# Designing a minibinder against a phage tail fiber assembly protein

The target is the virus tail fiber assembly protein lambda gpK from Rahnella, possibly one domain of it.

Target sequence: MNTNIEPDSDIEQPVYETRYFIGVDNNNYVNSMMIAFTAEEAETYTQQGLLMLSADVFESIGQDSQYIDGEVIQGAPRVVELTAEAAKTIAASKISEATIRINILQDEIDLDLSTEAGIAELKVWKAYRIALNRLDLSAAPDIEWPQYPG

Starting binder: SPGRLSDEAYEIIEKFIDDPDAEVSEEDLEAFDTEEAIKAAAEAFDNPPNPGKFLRKIARRRR

Predicted starting complex, target first:
Amino acid sequence: MNTNIEPDSDIEQPVYETRYFIGVDNNNYVNSMMIAFTAEEAETYTQQGLLMLSADVFESIGQDSQYIDGEVIQGAPRVVELTAEAAKTIAASKISEATIRINILQDEIDLDLSTEAGIAELKVWKAYRIALNRLDLSAAPDIEWPQYPG
Amino acid sequence: SPGRLSDEAYEIIEKFIDDPDAEVSEEDLEAFDTEEAIKAAAEAFDNPPNPGKFLRKIARRRR
């Protein structure tokens, strides 16, 4: 005979209670959310510096949420600022493009295929590449990008 | 890492990104039947609307 007639709502069927974790950035915006189903996972997240939240607080996290002094609040829209490393990548890409344009325009001059407009354009592209090379990229995000010639 | 989610799970996540008030049906929850899928869903969010409500809903099923 089946002895499991009615599961009693008071009977515990315990598994590890789910734990909720977040990471925050330097401006306290939530930038990661993790869920631990075992004590080992929870310990791992704690050792990684993640913050354990109650289920209700975790549930309240929305877009642009900040976590400050134990409370989730609605932050201003999150802005991702340009880093010096990203600025170096962007500058290298702009210099490469300028170099291609310069080489083509110079080839036209060398082959007597140039126009007055092409010669003027070459000068503008050369000035643009020089300005890019002179940028202080460590001043990111405060970089004054030279005006694009094309 | 989003490589751990099925195509169906991604479609459900995109539904919530497009409509933060969307209801999560029992059929939708089947896409998150494993702890790995739930963890992958948590890791896949990049500042969407209402990630906490969604993640709590799918996590509750694993009690």
């Amino acid at each position: 005979m089946n002895t499991n007639i009615e599961p009693d709502s008071d009977i515990e069927q315990p598994v590890y209670e789910t734990r909720y974790f977040i990471g925050v950035d330097n401006n306290n915006y939530v930038n990661s959310m993790m869920i631990a189903f075992t004590a080992e996972e929870a310990e791992t997240y704690t050792q990684q510096g993640l913050l354990m939240l109650s289920a209700d607080v975790f549930e309240s996290i929305g877009q642009d949420s900040q976590y400050i002094d134990g409370e989730v609040i609605q932050g201003a829209p999150r802005v991702v600022e340009l880093t010096a490393e990203a600025a170096k990548t962007i500058a290298a890409s702009k210099i490469s493009e300028a170099t291609i344009r310069i080489n083509i325009l110079q080839d036209e001059i060398d082959l007597d295929l140039s126009t007055e407009a092409g010669i003027a354009e070459l000068k503008v592209w050369k000035a643009y590449r020089i300005a890019l090379n002179r940028l202080d990229l460590s001043a990111a995000p405060d970089i004054e990008w030279p005006q694009y010639p094309g | 890492s989003p490589g751990r989610l099925s195509d169906e799970a991604y479609e459900i996540i995109e539904k919530f990104i497009d409509d933060p008030d969307a209801e999560v049906s029992e059929e939708d929850l089947e896409a998150f039947d494993t702890e790995e899928a739930i963890k992958a869903a948590a890791e896949a969010f990049d500042n969407p609307p209402n990630p906490g409500k969604f993640l709590r809903k799918i996590a509750r099923r694993r009690r």

All structures and effects described here are computed predictions, and none has been measured in the laboratory.

1. What do E43M in the binder's helix 3 and G52L in helix 4 do? Prediction: computed binding falls sharply. Glu43 only grazes target Met34, but the backbone of Gly52 hydrogen-bonds to that of target Ile61. The variant has no reliable docked position. Leucine may crowd this close approach, though neither substitution is tested alone. The starting design remains the parent, the best so far.

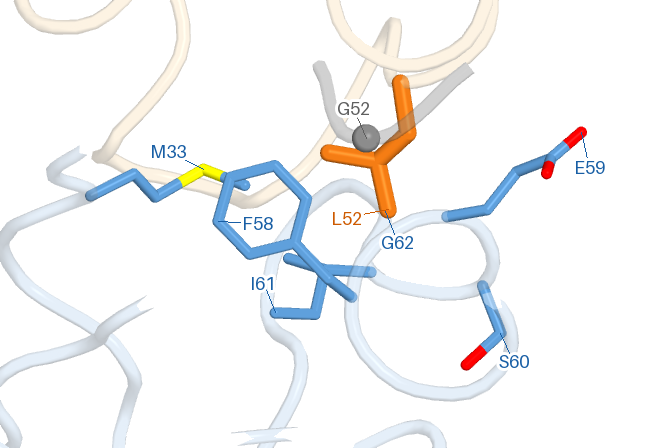
G52L overlaid on the parent's pose near target Phe58 and Ile61, with the old side chain gray, the new one orange and target residues blue. In every panel, a dashed line is a polar contact in that particular model; a bond that most other predictions lack is treated as absent in the text.

2. What about P49I in the loop before helix 4, with P51G and G52I? Prediction: the trio is strongly deleterious, and its placement is uncertain. In the parent, Pro49 brushes target Gln63, and Pro51 rests against target Met33, Ile61 and Gly62. Lost packing, a looser backbone or bulk at position 52 could each be responsible.

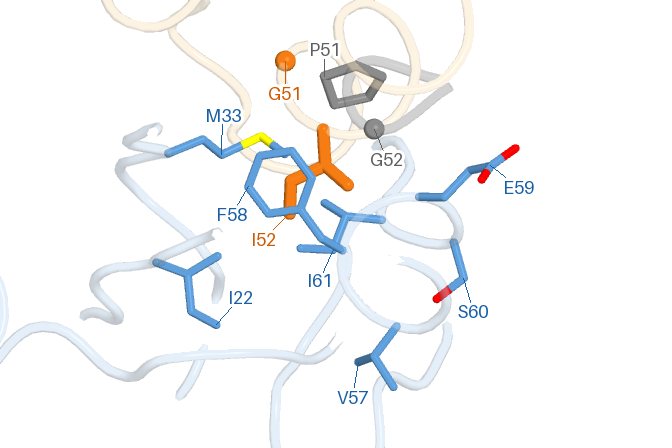
G52I and P51G overlaid on the parent's pose near target Met33 and Ile61.

3. How does helix 3 take I38L and E43K? Prediction: the pair is expected to hurt badly, leaving no dependable model of the complex. Ile38 lies against target Phe37, and leucine branches differently, while lysine reverses a charge at the interface's edge. These modest contacts do not explain so large a loss.

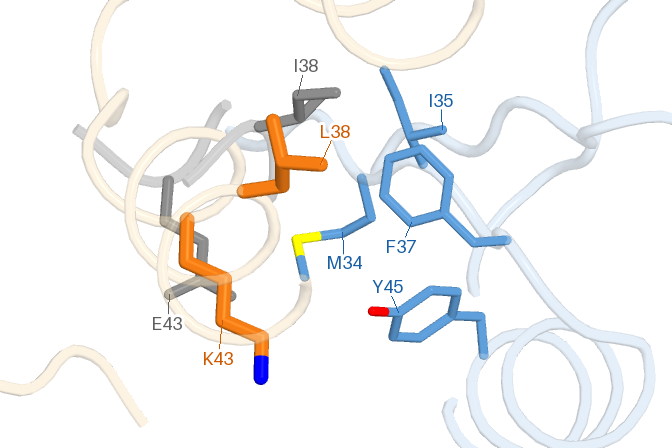
I38L and E43K with target Met34 and Phe37.

4. What follows from P48S in the loop, with P51A and R60K in helix 4? Prediction: computed binding goes up, and this becomes the parent. Pro48 only skims the target, whereas Ser48 forms a backbone hydrogen bond with target Gln63, perhaps because serine has the amide hydrogen that proline lacks. Binder Asn47 trades its own bond to Gln63 for packing, joined by Pro49. Ala51 keeps only target Met33, and Lys60 gives up the salt bridge to target Glu59. The credit belongs to the set.

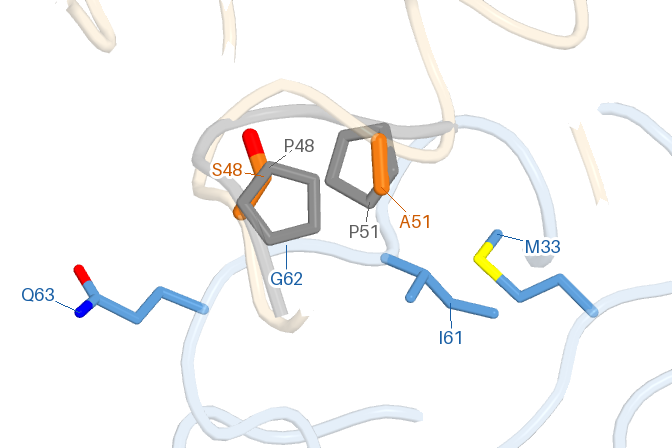
P51A and P48S with target Met33, Gly62 and Gln63.

5. Suppose the new parent receives S48A and A51P? Prediction: it binds much more weakly. Ala48 loses the backbone bond to target Gln63, Pro51 makes only glancing contact with target Met33 and Ile61, and binder Asn47 loosens its hold. Alanine also has an amide hydrogen, so the loop's overall shape probably matters too.

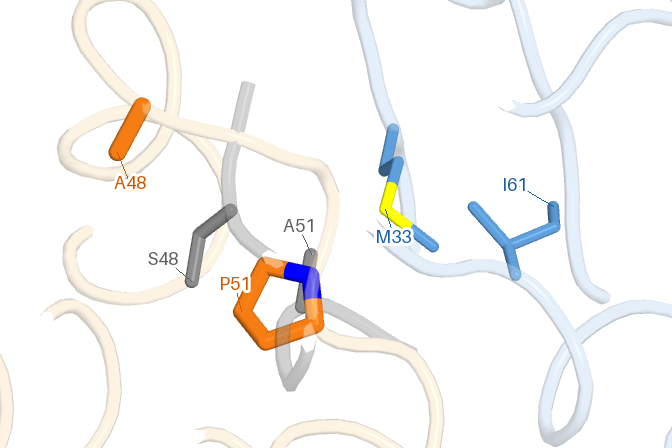
A51P and S48A with target Met33 and Ile61.

6. What happens with R56V and R62L in helix 4? Prediction: the pair is beneficial and is carried forward. Arg56 has a hydrogen bond to target Tyr20 and a salt bridge to Glu59. Valine forfeits both but nestles against target Tyr20, Phe58 and Glu59, and binder Ala59 now reaches Tyr20. Leu62 keeps the contact with target Phe37. These aromatic surfaces may prefer compact nonpolar partners.

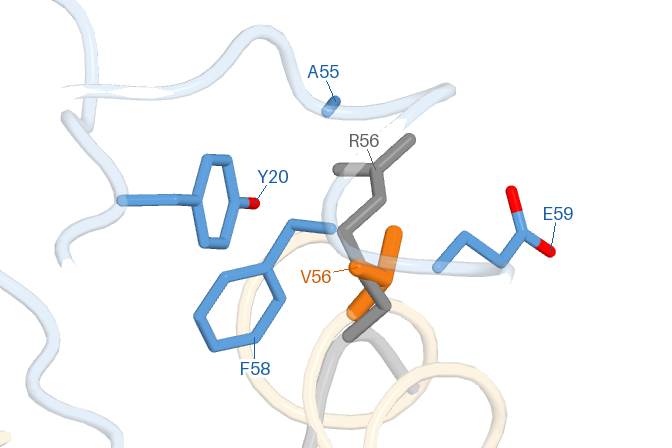
R56V with target Tyr20, Phe58 and Glu59.

7. What does L55D, in helix 4, do alone? Prediction: computed binding drops steeply, and no credible pose emerges. Leu55 sits against target Met33 and Phe58. Aspartate would remove that hydrophobic packing and bring a charge where it is probably poorly solvated.

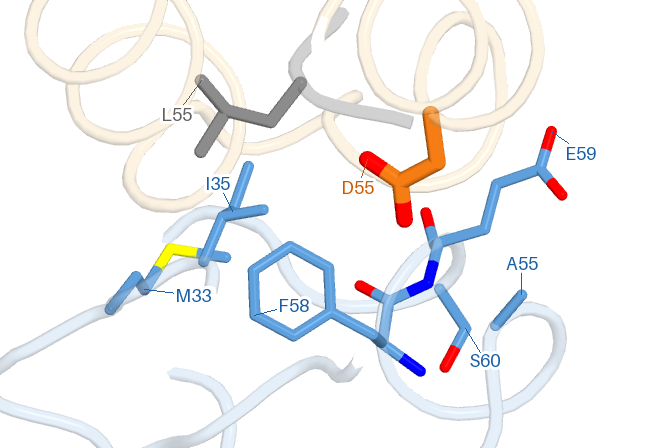
L55D overlaid on the parent's pose near target Met33 and Phe58.

8. Do E11A in helix 1 and A44V in helix 3 matter? Prediction: they are neutral, and the parent stays. Neither position has a lasting contact with the target, before or after. Binder Lys53 gains packing against target Glu59, to no evident benefit.

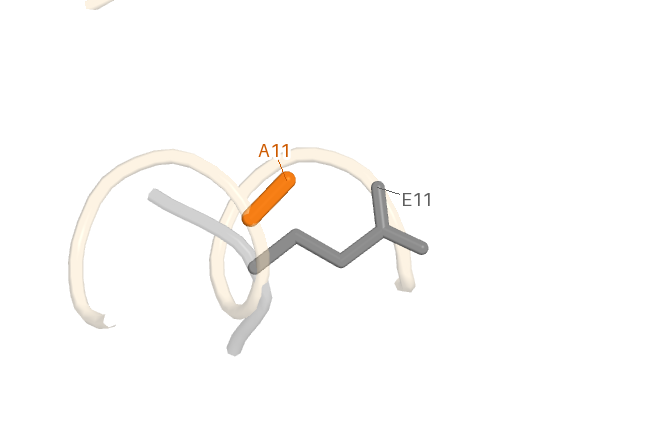
E11A, with no target residue near enough to draw.

9. How do A42N in helix 3 and N47Q in the loop fare? Prediction: they are strongly deleterious. Asn42 gains a hydrogen bond to the backbone of target Met33. However, Asn47 bonds to target Asp64 and Arg78, while Gln47 merely brushes Gln63. One extra methylene plausibly puts the amide out of register.

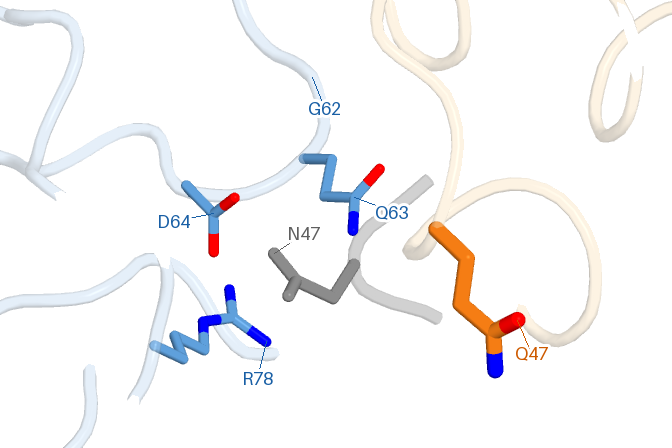
N47Q with target Gln63, Asp64 and Arg78.

10. What comes of A51I, at the start of helix 4? Prediction: the variant binds more tightly and becomes the parent. Both side chains touch target Met33, but isoleucine offers more nonpolar surface, which probably improves the fit. Binder Asp46 now also meets Met33 and Arg63 reaches target Val15, although Asn47 loses a hydrogen bond to target Asp64.

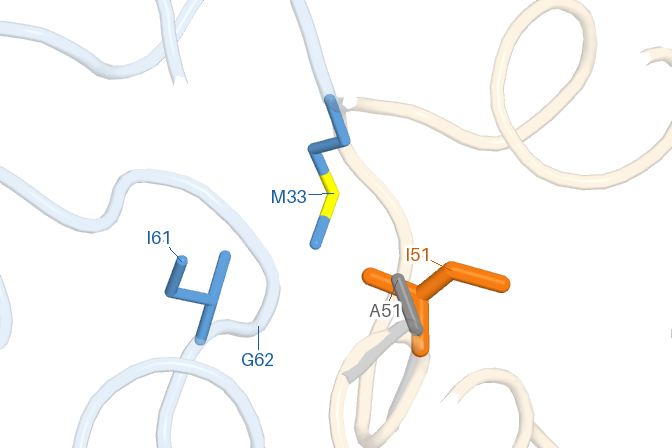
A51I with target Met33, Ile61 and Gly62.

11. With Ile51 in place, what does L55D do? Prediction: it is again expected to hurt severely, with no trustworthy docking. Leu55 still covers target Met33 and Phe58, and the larger neighbor apparently cannot make up for its loss.

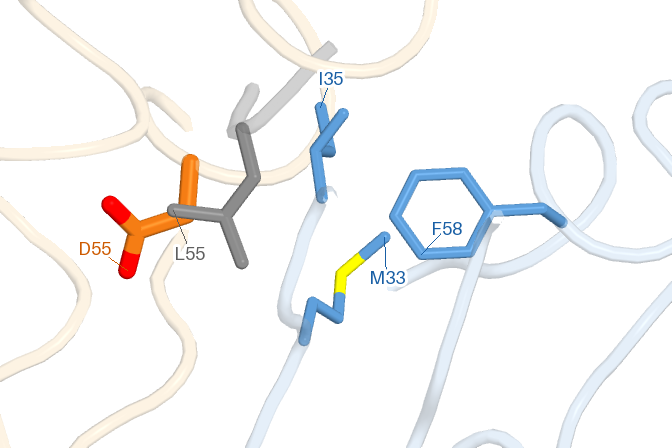
L55D with target Met33, Ile35 and Phe58.

12. What is the effect of N50E, just before helix 4? Prediction: computed binding plunges, and the binder cannot be placed reliably. Asn50 only grazes target Ile61 and Gly62, so contacts do not explain this. Asparagine often caps the start of a helix, and glutamate may disturb that geometry or add an unwelcome charge.

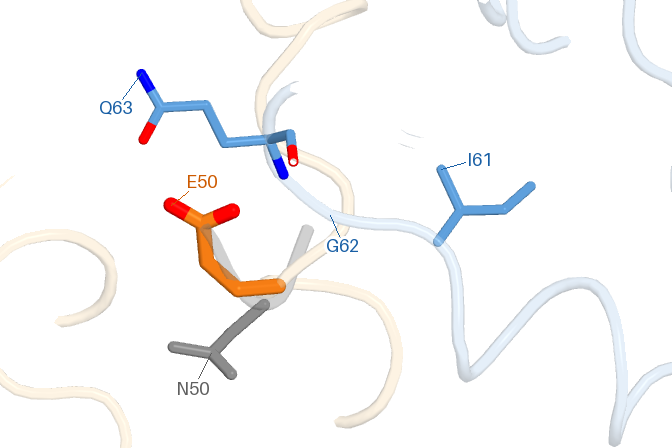
N50E overlaid on the parent's pose near target Ile61, Gly62 and Gln63.

13. What if helix 4 takes I51L, L55I and A59R? Prediction: binding is far weaker, with no convincing pose. In the parent, Ile51 and Leu55 share target Met33, and Ala59 lies against target Ile35. Altered branching may spoil the fit, or arginine may be too large and polar for alanine's spot.

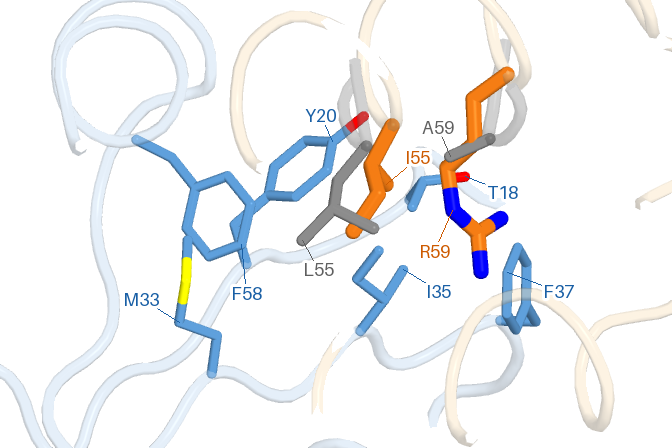
A59R and L55I overlaid on the parent's pose near target Tyr20, Ile35 and Phe58.

14. And D46L in the loop, with the aromatic substitutions I51W and L55F? Prediction: the set is highly deleterious. Trp51 spreads over target Val30, Met33 and Ile61, but Phe55 leaves Met33 and Phe58 for Ile35, and Leu46 shifts from Met33 to Asn31. The extra bulk seems to displace the parent's packing.

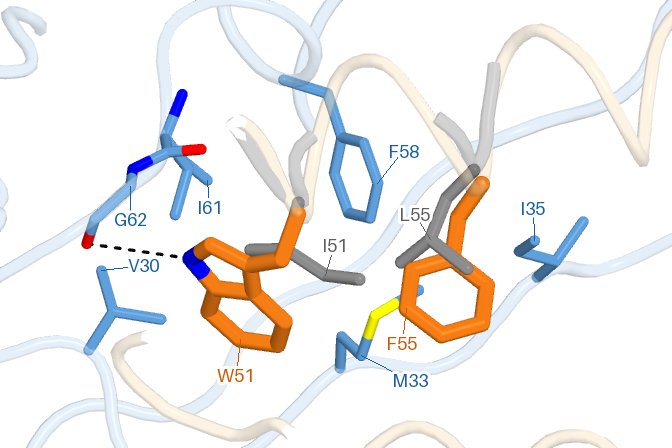
I51W and L55F with target Val30, Met33, Ile35 and Phe58.

15. What does R63K do at the binder's C-terminus? Prediction: computed binding is essentially unchanged, so Arg63 stays. Packing against target Val15 gives way to a hydrogen bond with the backbone of Tyr16, apparently an even trade.

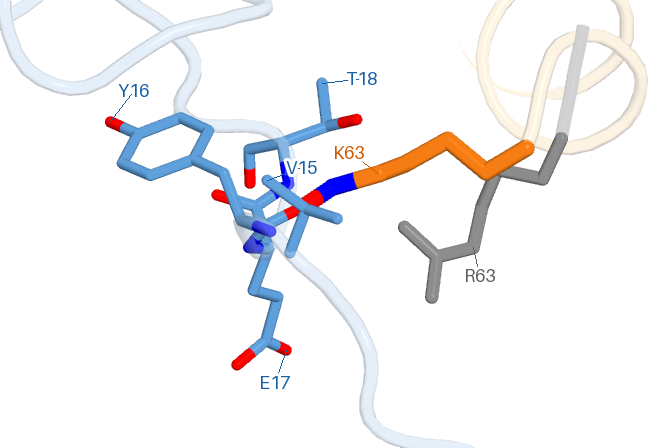
R63K with target Val15 and Tyr16.

16. How about K39G in helix 3 and K60M in helix 4? Prediction: binding is weaker. Lys39 leans on target Phe37 and forms a salt bridge with Glu41, while glycine does neither and tends to loosen helices. Position 60 just skims target Tyr20 either way, making K39G the likelier cause.

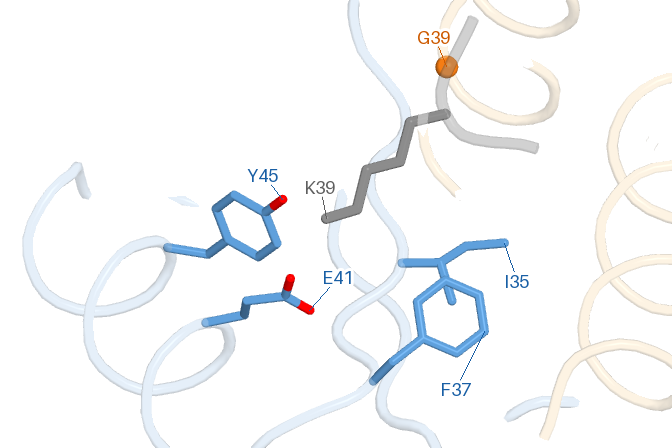
K39G with target Phe37 and Glu41.

17. What results from E35L in helix 3, together with N47L and G52H? Prediction: they are expected to hurt greatly, and the docking is unresolved. Glu35 touches target Phe37 near the like-charged Glu41, so leucine there looks reasonable. But Leu47 cannot make asparagine's side-chain hydrogen bonds, and His52 may obstruct the backbone pairing with target Ile61.

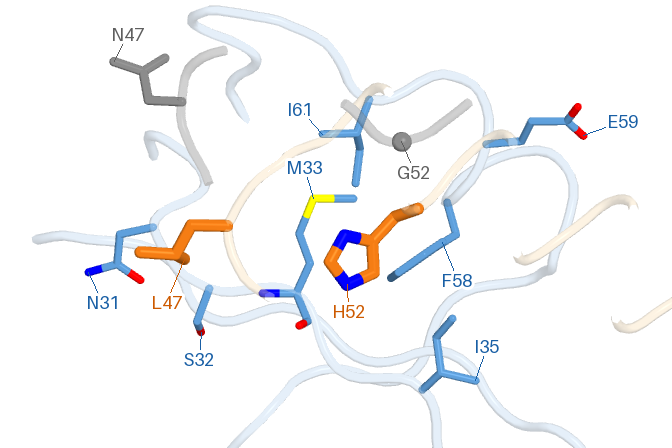
G52H and N47L with target Met33, Phe58 and Ile61.

18. What does V56W do in helix 4? Prediction: computed binding goes down by a wide margin. Tryptophan touches target Tyr20, Ala55 and Glu59 and hydrogen-bonds to Glu59, but loses valine's contact with Phe58. Elsewhere, binder Asp46 and Arg63 lose their packing, and Asn47 its bond to target Arg78, suggesting that the large ring shifts the binder.

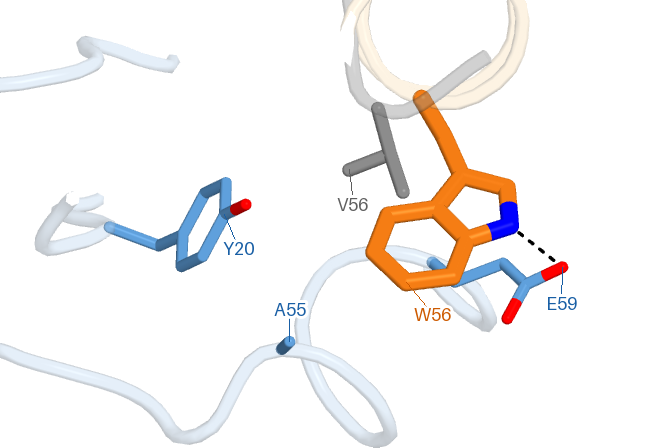
V56W with target Tyr20, Ala55 and Glu59, the parent overlaid on the variant's pose.

The best design is the parent from round 10, carrying P48S, P51I, R56V, R60K and R62L relative to the start. It is predicted to bind far more tightly than the starting binder, with a confidently modelled interface.

Final binder: SPGRLSDEAYEIIEKFIDDPDAEVSEEDLEAFDTEEAIKAAAEAFDNSPNIGKFLVKIAKRLR

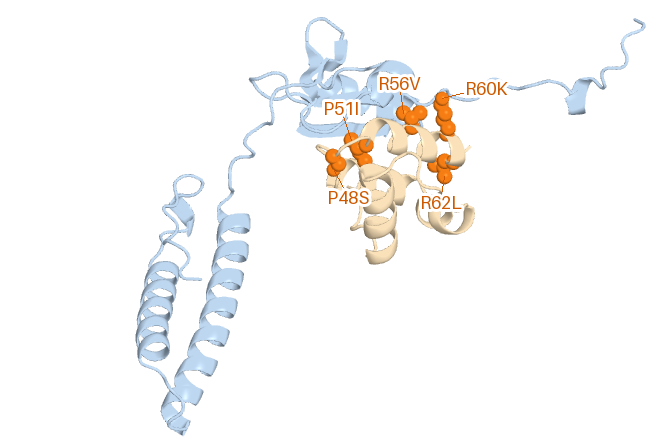
The final complex, with the target pale blue, the binder pale orange and side chains that differ from the start as orange spheres.

What does this target want from a binder? The predictions favor closely fitted aliphatic side chains along helix 4: Ile51 and Leu55 against target Met33, Leu55 and Val56 against Phe58, and a small Ala59 against Ile35. The evidence is most direct at positions 51, 55 and 56, where single substitutions are tested. Target Phe37 is covered by binder Glu35, Ile38, Lys39 and Leu62, with Lys39 also pairing with target Glu41.

Alongside this packing, the predictions favor precise polar contacts. Binder Ser48, Gly52 and Lys53 pair backbone to backbone with target Gln63, Ile61 and Glu59, respectively, and the short amide of Asn47 reaches target Asp64 and Arg78. They argue against aspartate at binder position 55, glutamate at 50 and tryptophan at 56. From combined substitutions only, they also caution against enlarging Gly52, replacing Asn47, removing the Lys39 side chain or putting aromatic rings at 51 and 55.